The target is UDP-glucuronosyltransferase from Apocrita, possibly only one domain of it.

Target sequence: MAIETLPREALLAFYASFAKIAPVKVLMKCSNTTKLPPGLPSNVMTLPWIQQIAVLRHKNTRVFITHGGLMGTQEAFYYGIPMIGIPVFADQIKNVRILVNKNMACMLNPDNINEETVDAALNALLKDPKYR

Starting binder, the first reference: PFALYLFENLRISDEAWRRVNRALQRLIEEFGEEFEEDEELAEEFYSEFFEALDSEDVEEVIERYARRLRRRRQ

Structures and outcomes alike are computed, not measured: whether an edit strengthens, weakens or preserves binding is a model's judgment.

## Leu6 and Ile12

The binder's Leu6, in strand 1, sits among the target's Ile21, Val24, Val26, Val63, Ile65 and Leu126. Ile12, in a loop, offers only its backbone, hydrogen-bonded to the target's Lys25. How would you rate L6M/I12E as a modification to the binder's binding?

Harmful, most likely: the variant is predicted to bind worse, so the reference stays. Met6 still pairs with the backbone of Arg62 and Val63 and gains Phe18, but it loses Ile21, Val24 and Leu126. Glu12 keeps its backbone bond. Thinner hydrophobic contact at position 6 may contribute, though the two edits can't be separated.

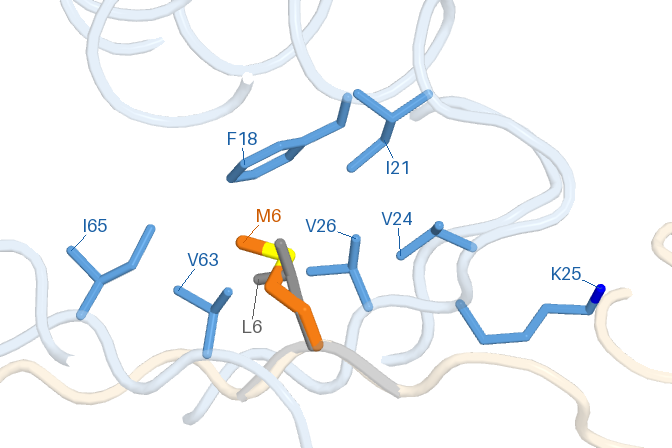
L6M, with the old side chain gray, the new one orange and the target's residues, including Phe18, Val26, Val63 and Ile65, blue. Here and below, any dashes link polar atoms that lie close in one sampled model; the discussion ignores those that don't recur across predictions.

## Leu6, Glu8 and Leu10

Glu8, in a loop, forms a salt bridge with the target's Arg62 and backbone bonds with Asn60. Nearby, Leu10 touches Lys25 and Asn60. Leu6 is still in its hydrophobic pocket. Does L6Q/E8L/L10I reduce the binder's affinity for the target?

Yes, and by a large margin, according to the prediction. The reference is unchanged. Gln6 now pairs with Leu27's backbone and touches only Val55. Leu8 pairs with Lys25 instead of Asn60 and loses Arg62, while Ile10 keeps only Lys25. A polar side chain probably suits position 6 poorly, but three edits share this result.

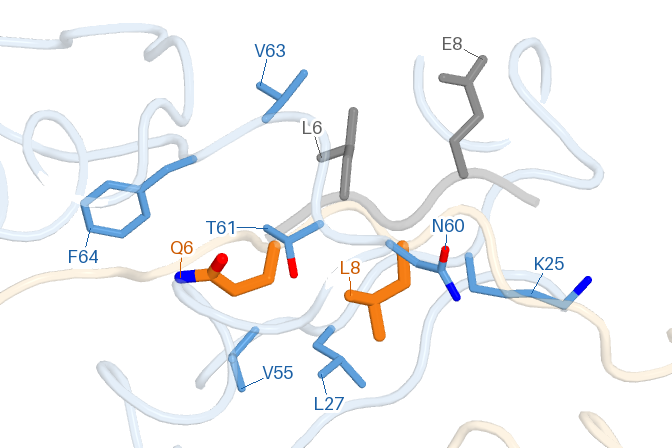
L6Q and E8L, shown with the target's Lys25, Leu27, Val55, Asn60 and Val63.

## Leu6 and Asp14

Asp14, near the start of helix 1, makes a salt bridge with the target's Lys25 and touches Asn43. Leu6 has the same neighbors as before. Could L6M/D14E weaken the interaction with the target?

Unlikely; it is predicted to stay similar, and the reference is kept. This time Met6 touches Phe18, Ile21, Val24, Val26, Val63, Ile65 and Leu122, a fuller set than in the first variant. Glu14 retains the salt bridge but leaves Asn43. Each edit preserves the character of the side chain, hydrophobic for hydrophobic and acid for acid, which may be why little changes.

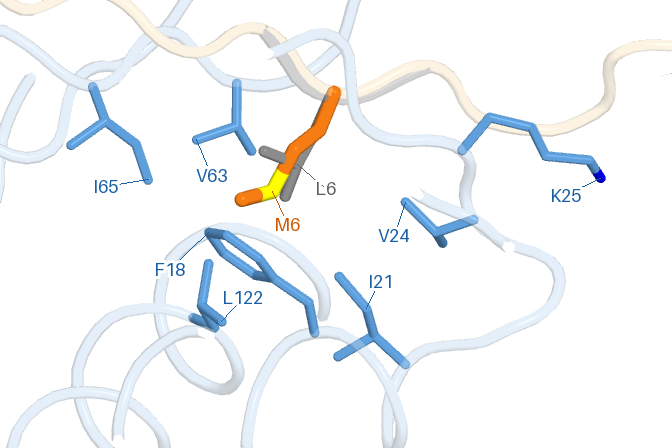
L6M, shown with the target's Phe18, Ile21, Val24, Val63, Ile65 and Leu122.

## Glu8 and Asp14

Both acids return here, Glu8 bridged to the target's Arg62 and Asp14 to its Lys25. With respect to the target, is the E8T/D14A variant predicted to be an improvement on the reference?

No, it is predicted to be roughly equal, so the reference carries on. Thr8 keeps the backbone bonds with Asn60 and touches Val24 and Arg62, but has no charge to offer. Ala14 makes no lasting contact. Perhaps neither salt bridge carries much of the predicted binding, though one edit could be offsetting the other.

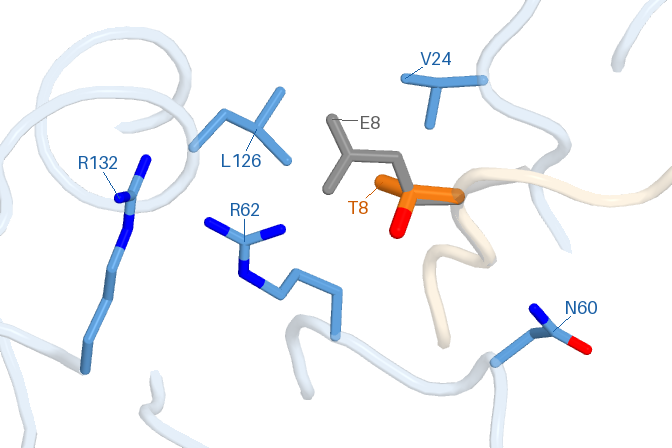
E8T, shown with the target's Val24, Asn60 and Arg62.

## Leu4 and Glu8

Leu4, in strand 1, lies against the target's Ile3, Phe18, Met28 and Ile65, and pairs with Ile65 through its backbone. Glu8 holds Arg62 and Asn60. How would you rate L4D/E8I as a modification to the binder's binding?

Harmful, most likely, and the predicted loss is large. The reference stands. Asp4 gives up all four side-chain neighbors and pairs with Lys29 instead. Ile8 pairs with Lys25 and touches Leu27, His58, Asn60 and Thr61, and the whole binder shifts its pose. A negative charge is probably unwelcome in Leu4's hydrophobic pocket, but E8I may share the blame.

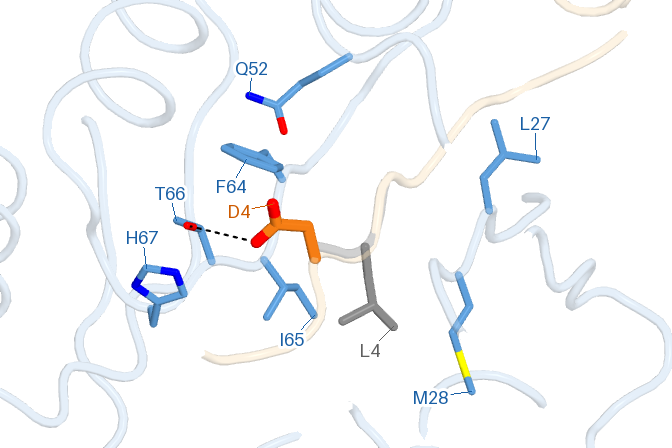
L4D, shown with the target's Leu27, Met28, Phe64, Ile65 and Thr66.

## Leu10, Leu24 and Phe35

Leu24, in helix 1, rests on the target's Met45 and Leu47. Phe35, farther along that helix, only grazes Trp49, and Leu10 touches Lys25 and Asn60. Does L10Q/L24Y/F35D reduce the binder's affinity for the target?

Yes, the prediction is a large reduction, and the reference remains. Gln10 keeps Lys25 but loses Asn60, Tyr24 exchanges Met45 for Pro48, and Asp35 has no lasting contact. All three edits add polarity where the binder had hydrophobic side chains, a plausible cause, but nothing here isolates one of them.

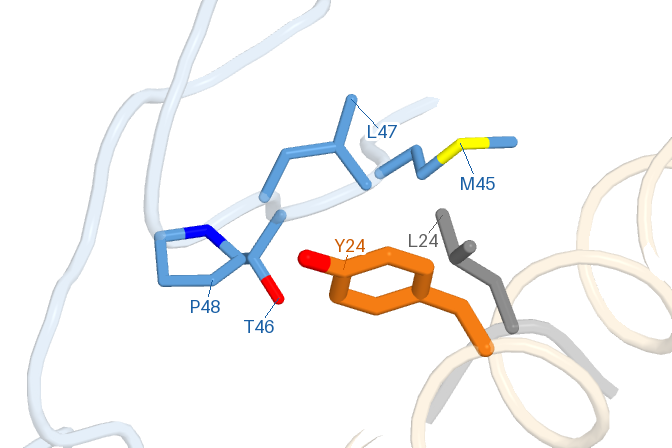
L24Y, shown with the target's Met45, Thr46, Leu47 and Pro48.

## Phe2 and Asn9

Phe2, in the loop before strand 1, touches the target's Ile3, Leu6, Ile65, Thr66 and Ile86, and pairs with Met1's backbone. Asn9, in another loop, just brushes Asn60. Could F2M/N9G weaken the interaction with the target?

Unlikely; it is predicted to strengthen it. The variant becomes the reference, with both edits carried forward. Met2 keeps Met1, Ile3 and Leu6 and reaches His67, but leaves Ile65, Thr66 and Ile86. Gly9 still just brushes Asn60. Contacts at the edited positions shrink overall, so they don't explain the gain.

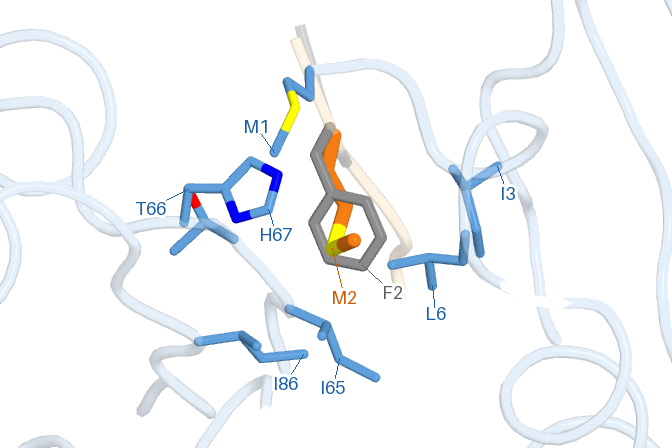
F2M, shown with the target's Met1, Ile3, Leu6, Ile65, Thr66, His67 and Ile86.

## Leu6, Gly32 and Glu36

Leu6 remains in its pocket in the new reference. Gly32 and Glu36, both in helix 1, are at most lightly in touch with the target's Trp49. Would you expect the L6I/G32E/E36F variant to be an improvement on the reference?

No, it is predicted to be a step backward, and the reference holds. Ile6 keeps its backbone pairing, Val26 and Val63, and gains Leu122, but loses Ile21, Val24, Ile65 and Leu126. Glu32 and Phe36 find no lasting contact. Thinner hydrophobic contact at position 6 may again contribute, alongside the other edits.

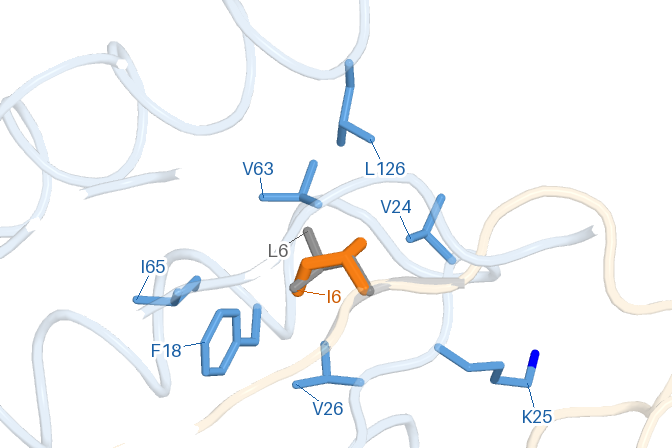
L6I, shown with the target's Phe18, Val24, Val26, Val63, Ile65 and Leu126.

## Asn21 and Ile28

Asn21, in helix 1, touches the target's Met45, and its side chain hydrogen-bonds to Thr46's backbone. Farther along the helix, Ile28 lies against Pro48 and Trp49. How would you rate N21Q/I28T as a modification to the binder's binding?

Harmful, most likely; the variant is predicted to be worse, and the reference stays. Gln21 keeps Met45 but bonds to Thr46's side chain instead, while the binder's Gln25 loses its own bonds to Thr46. Thr28 keeps Pro48 and loses Trp49. Thr is smaller and more polar than Ile, which may cost hydrophobic contact.

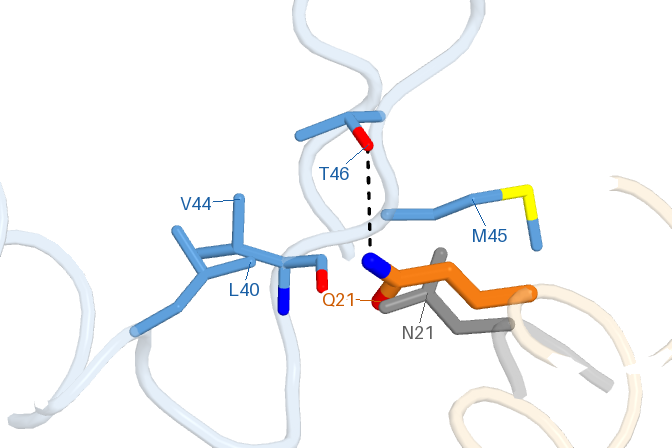
N21Q, shown with the target's Leu40, Val44, Met45 and Thr46.

## Leu6, Gln25 and Tyr46

Leu6 is in its pocket, and Gln25, in helix 1, hydrogen-bonds to the target's Thr46. Tyr46, in helix 2, touches Trp49, Ile50 and Gln51, and bonds to Trp49's backbone. Does L6I/Q25S/Y46W reduce the binder's affinity for the target?

No, it is predicted to raise it. All three edits pass into the new reference. Ile6 now meets Phe18, Val24, Val26, Val63 and Leu122, a fuller set than it had before. Ser25 only skims Thr46. Trp46 gives up the hydrogen bond and touches Leu47, Trp49 and Gln51. A larger aromatic side chain may suit this patch, but the credit is shared.

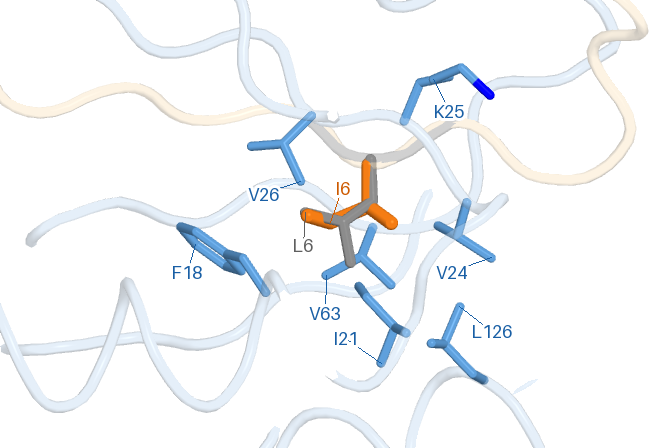
L6I, shown with the target's Phe18, Ile21, Val24, Val26, Val63 and Leu126.

## Arg18, Glu36 and Ser47

Arg18, in helix 1, touches the target's Ser42. Glu36 has no lasting contact, and Ser47, in helix 2, only grazes Arg57. Could R18Q/E36K/S47A weaken the interaction with the target?

Unlikely; it is expected to strengthen it, and this variant is the new reference with all three edits. Gln18's side chain hydrogen-bonds to the backbones of Ser42 and Val44, while Lys36 and Ala47 make no lasting contact. The new hydrogen bonds are the likeliest reason, though the other edits aren't ruled out.

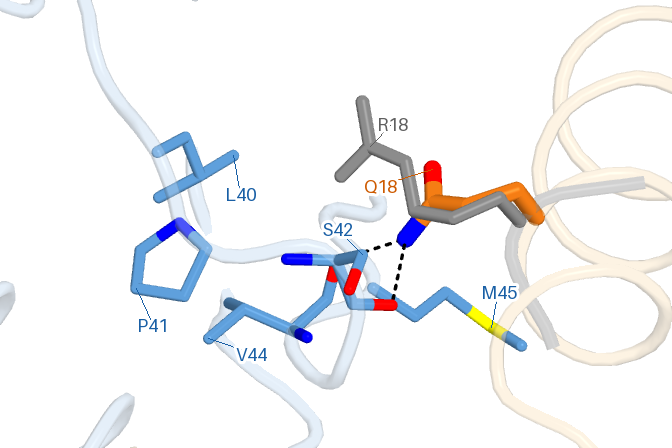
R18Q, shown with the target's Leu40, Pro41, Ser42, Val44 and Met45.

## Ser13, Gln18 and Asn21

Ser13, in a loop, grazes the target's Lys25. Gln18 bonds to the backbones of Ser42 and Val44, and Asn21 touches Met45. Is the S13D/Q18R/N21D variant predicted to be an improvement on the reference?

No, a step backward is predicted, so the reference is retained. Asp13 still only grazes Lys25 despite its opposite charge. Arg18 touches Ser42 but loses both hydrogen bonds, and Asp21 keeps Met45. Losing Gln18's bonds fits the decline, though three edits came together.

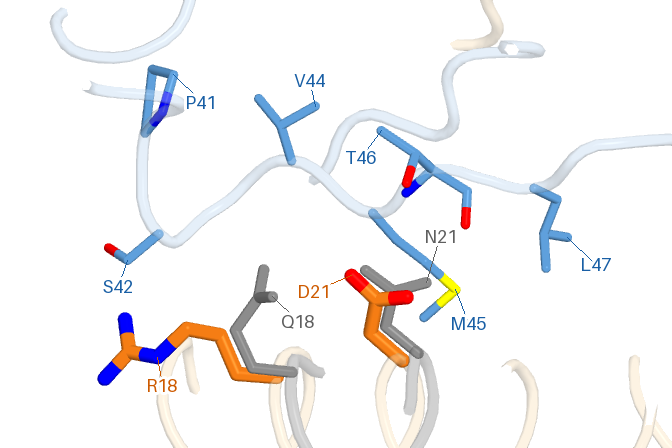
Q18R and N21D, shown with the target's Pro41, Ser42, Val44, Met45 and Thr46.

## Ile28 and Lys36

Ile28 now lies against the target's Trp49, and Lys36 has no lasting contact. How would you rate I28L/K36F as a modification to the binder's binding?

Harmful, most likely; the prediction is worse, and the reference stays. Leu28 merely grazes Leu47 and Pro48, while Phe36 gains Trp49. Elsewhere the binder's Ala42 loses Trp49, Trp46 loses Ile50 and Trp17 loses Val26. These scattered losses may outweigh the new aromatic contact.

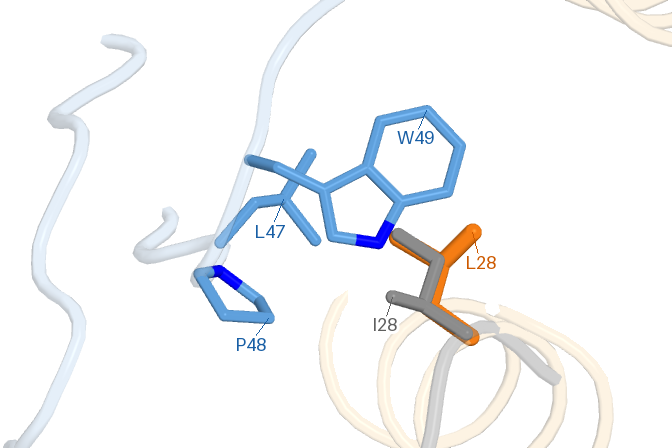
I28L, shown with the target's Leu47, Pro48 and Trp49.

## Leu4, Phe7 and Leu24

Leu4 sits among the target's Ile3, Phe18, Met28 and Ile65. Phe7, also in strand 1, touches Lys25, Leu27, Val55, His58 and Asn60, and Leu24 touches Leu47. Does L4F/F7W/L24I reduce the binder's affinity for the target?

Yes, a large reduction is predicted, and the reference is unchanged. Yet Phe4 keeps every neighbor and adds Phe14, Trp7 swaps His58 for Thr61 and hydrogen-bonds to it, and Ile24 keeps Leu47. Contacts at the edited positions don't explain the drop; the extra bulk in strand 1 may fit poorly.

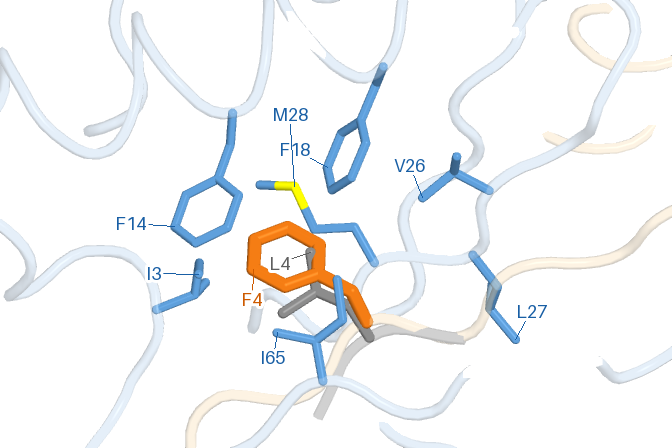
L4F, shown with the target's Ile3, Phe14, Phe18, Met28 and Ile65.

## Ile12 and Ala16

Ile12 touches the target's Lys25 and bonds to it through its backbone. Ala16, in helix 1, has no lasting contact. Could I12V/A16K weaken the interaction with the target?

Unlikely; it is predicted to stay similar, and the reference is kept. Val12 preserves both the touch and the backbone bond, and Lys16 remains without lasting contact. Val is only slightly smaller than Ile and equally hydrophobic, which fits the small effect.

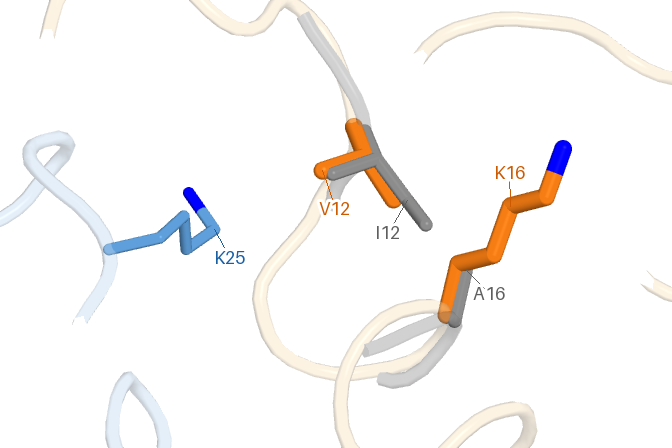
I12V and A16K, shown with the target's Lys25.

## Leu4, Ile28 and Glu60

Leu4 and Ile28 keep their places against the target, Ile28 on Trp49. Glu60, in helix 3, has no lasting contact. Is the L4F/I28L/E60D variant predicted to be an improvement on the reference?

No, it is predicted to be a step backward, and the reference stands. Phe4 again keeps its neighbors and adds Phe14. Leu28 touches Pro48 and Trp49, and Asp60 touches nothing lasting. However, the binder's Phe35, Ala42 and Trp46 all lose Trp49, which may contribute.

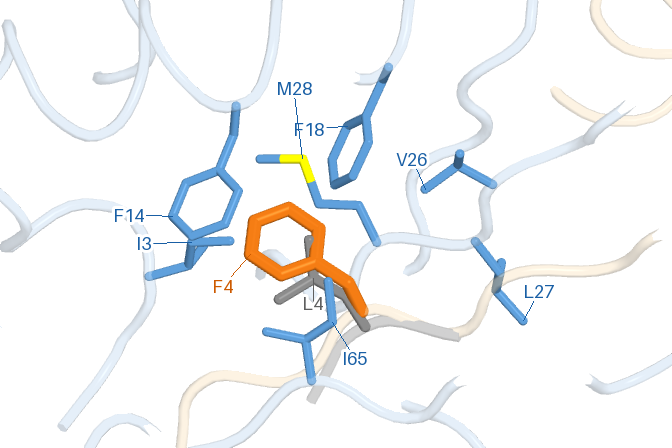
L4F, shown with the target's Ile3, Phe14, Phe18, Leu27, Met28 and Ile65.

## The best design

The overall best is the reference formed by R18Q/E36K/S47A, which also carries F2M/N9G and L6I/Q25S/Y46W. It is predicted to be far better than the starting binder.

Best design: PMALYIFEGLRISDEAWQRVNRALSRLIEEFGEEFKEDEELAEEFWAEFFEALDSEDVEEVIERYARRLRRRRQ

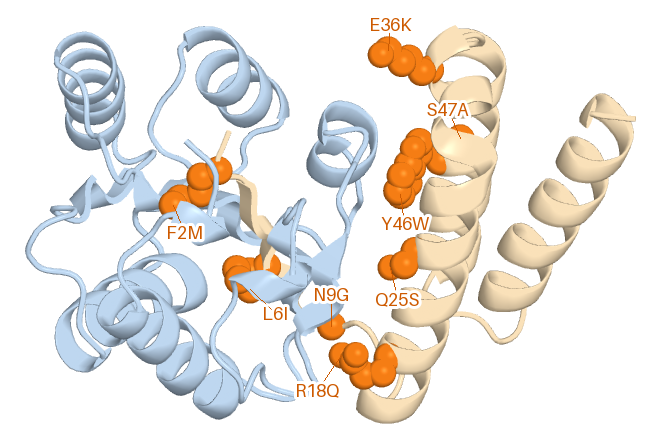
The whole final complex, with the target pale blue, the binder pale orange and the side chains that differ from the start as orange spheres.

## What this target wants from a binder

The predictions favor a hydrophobic strand 1 whose backbone pairs with the target. Position 4 is best left as Leu: Asp came with a large loss, and Phe fell short in both of its variants. Position 6 accepts Leu, Ile or Met, with results that vary with the accompanying edits, while Gln appears only in a much weaker variant. Phe7 is best kept, though Trp was tried only in company.

At position 8, Thr is tolerated, but Leu and Ile appear only in much weaker variants. Asp14's salt bridge with the target's Lys25 looks dispensable.

On helix 1, the predictions favor Gln at position 18 over Arg, Asn at 21, Leu at 24 and Ile at 28. On helix 2, Trp46 suits the patch around the target's Trp49. None of these preferences was tested alone, so each remains tentative. Above all, avoid placing charge or polarity in the hydrophobic pockets of strand 1, and don't assume that more contacts mean stronger predicted binding.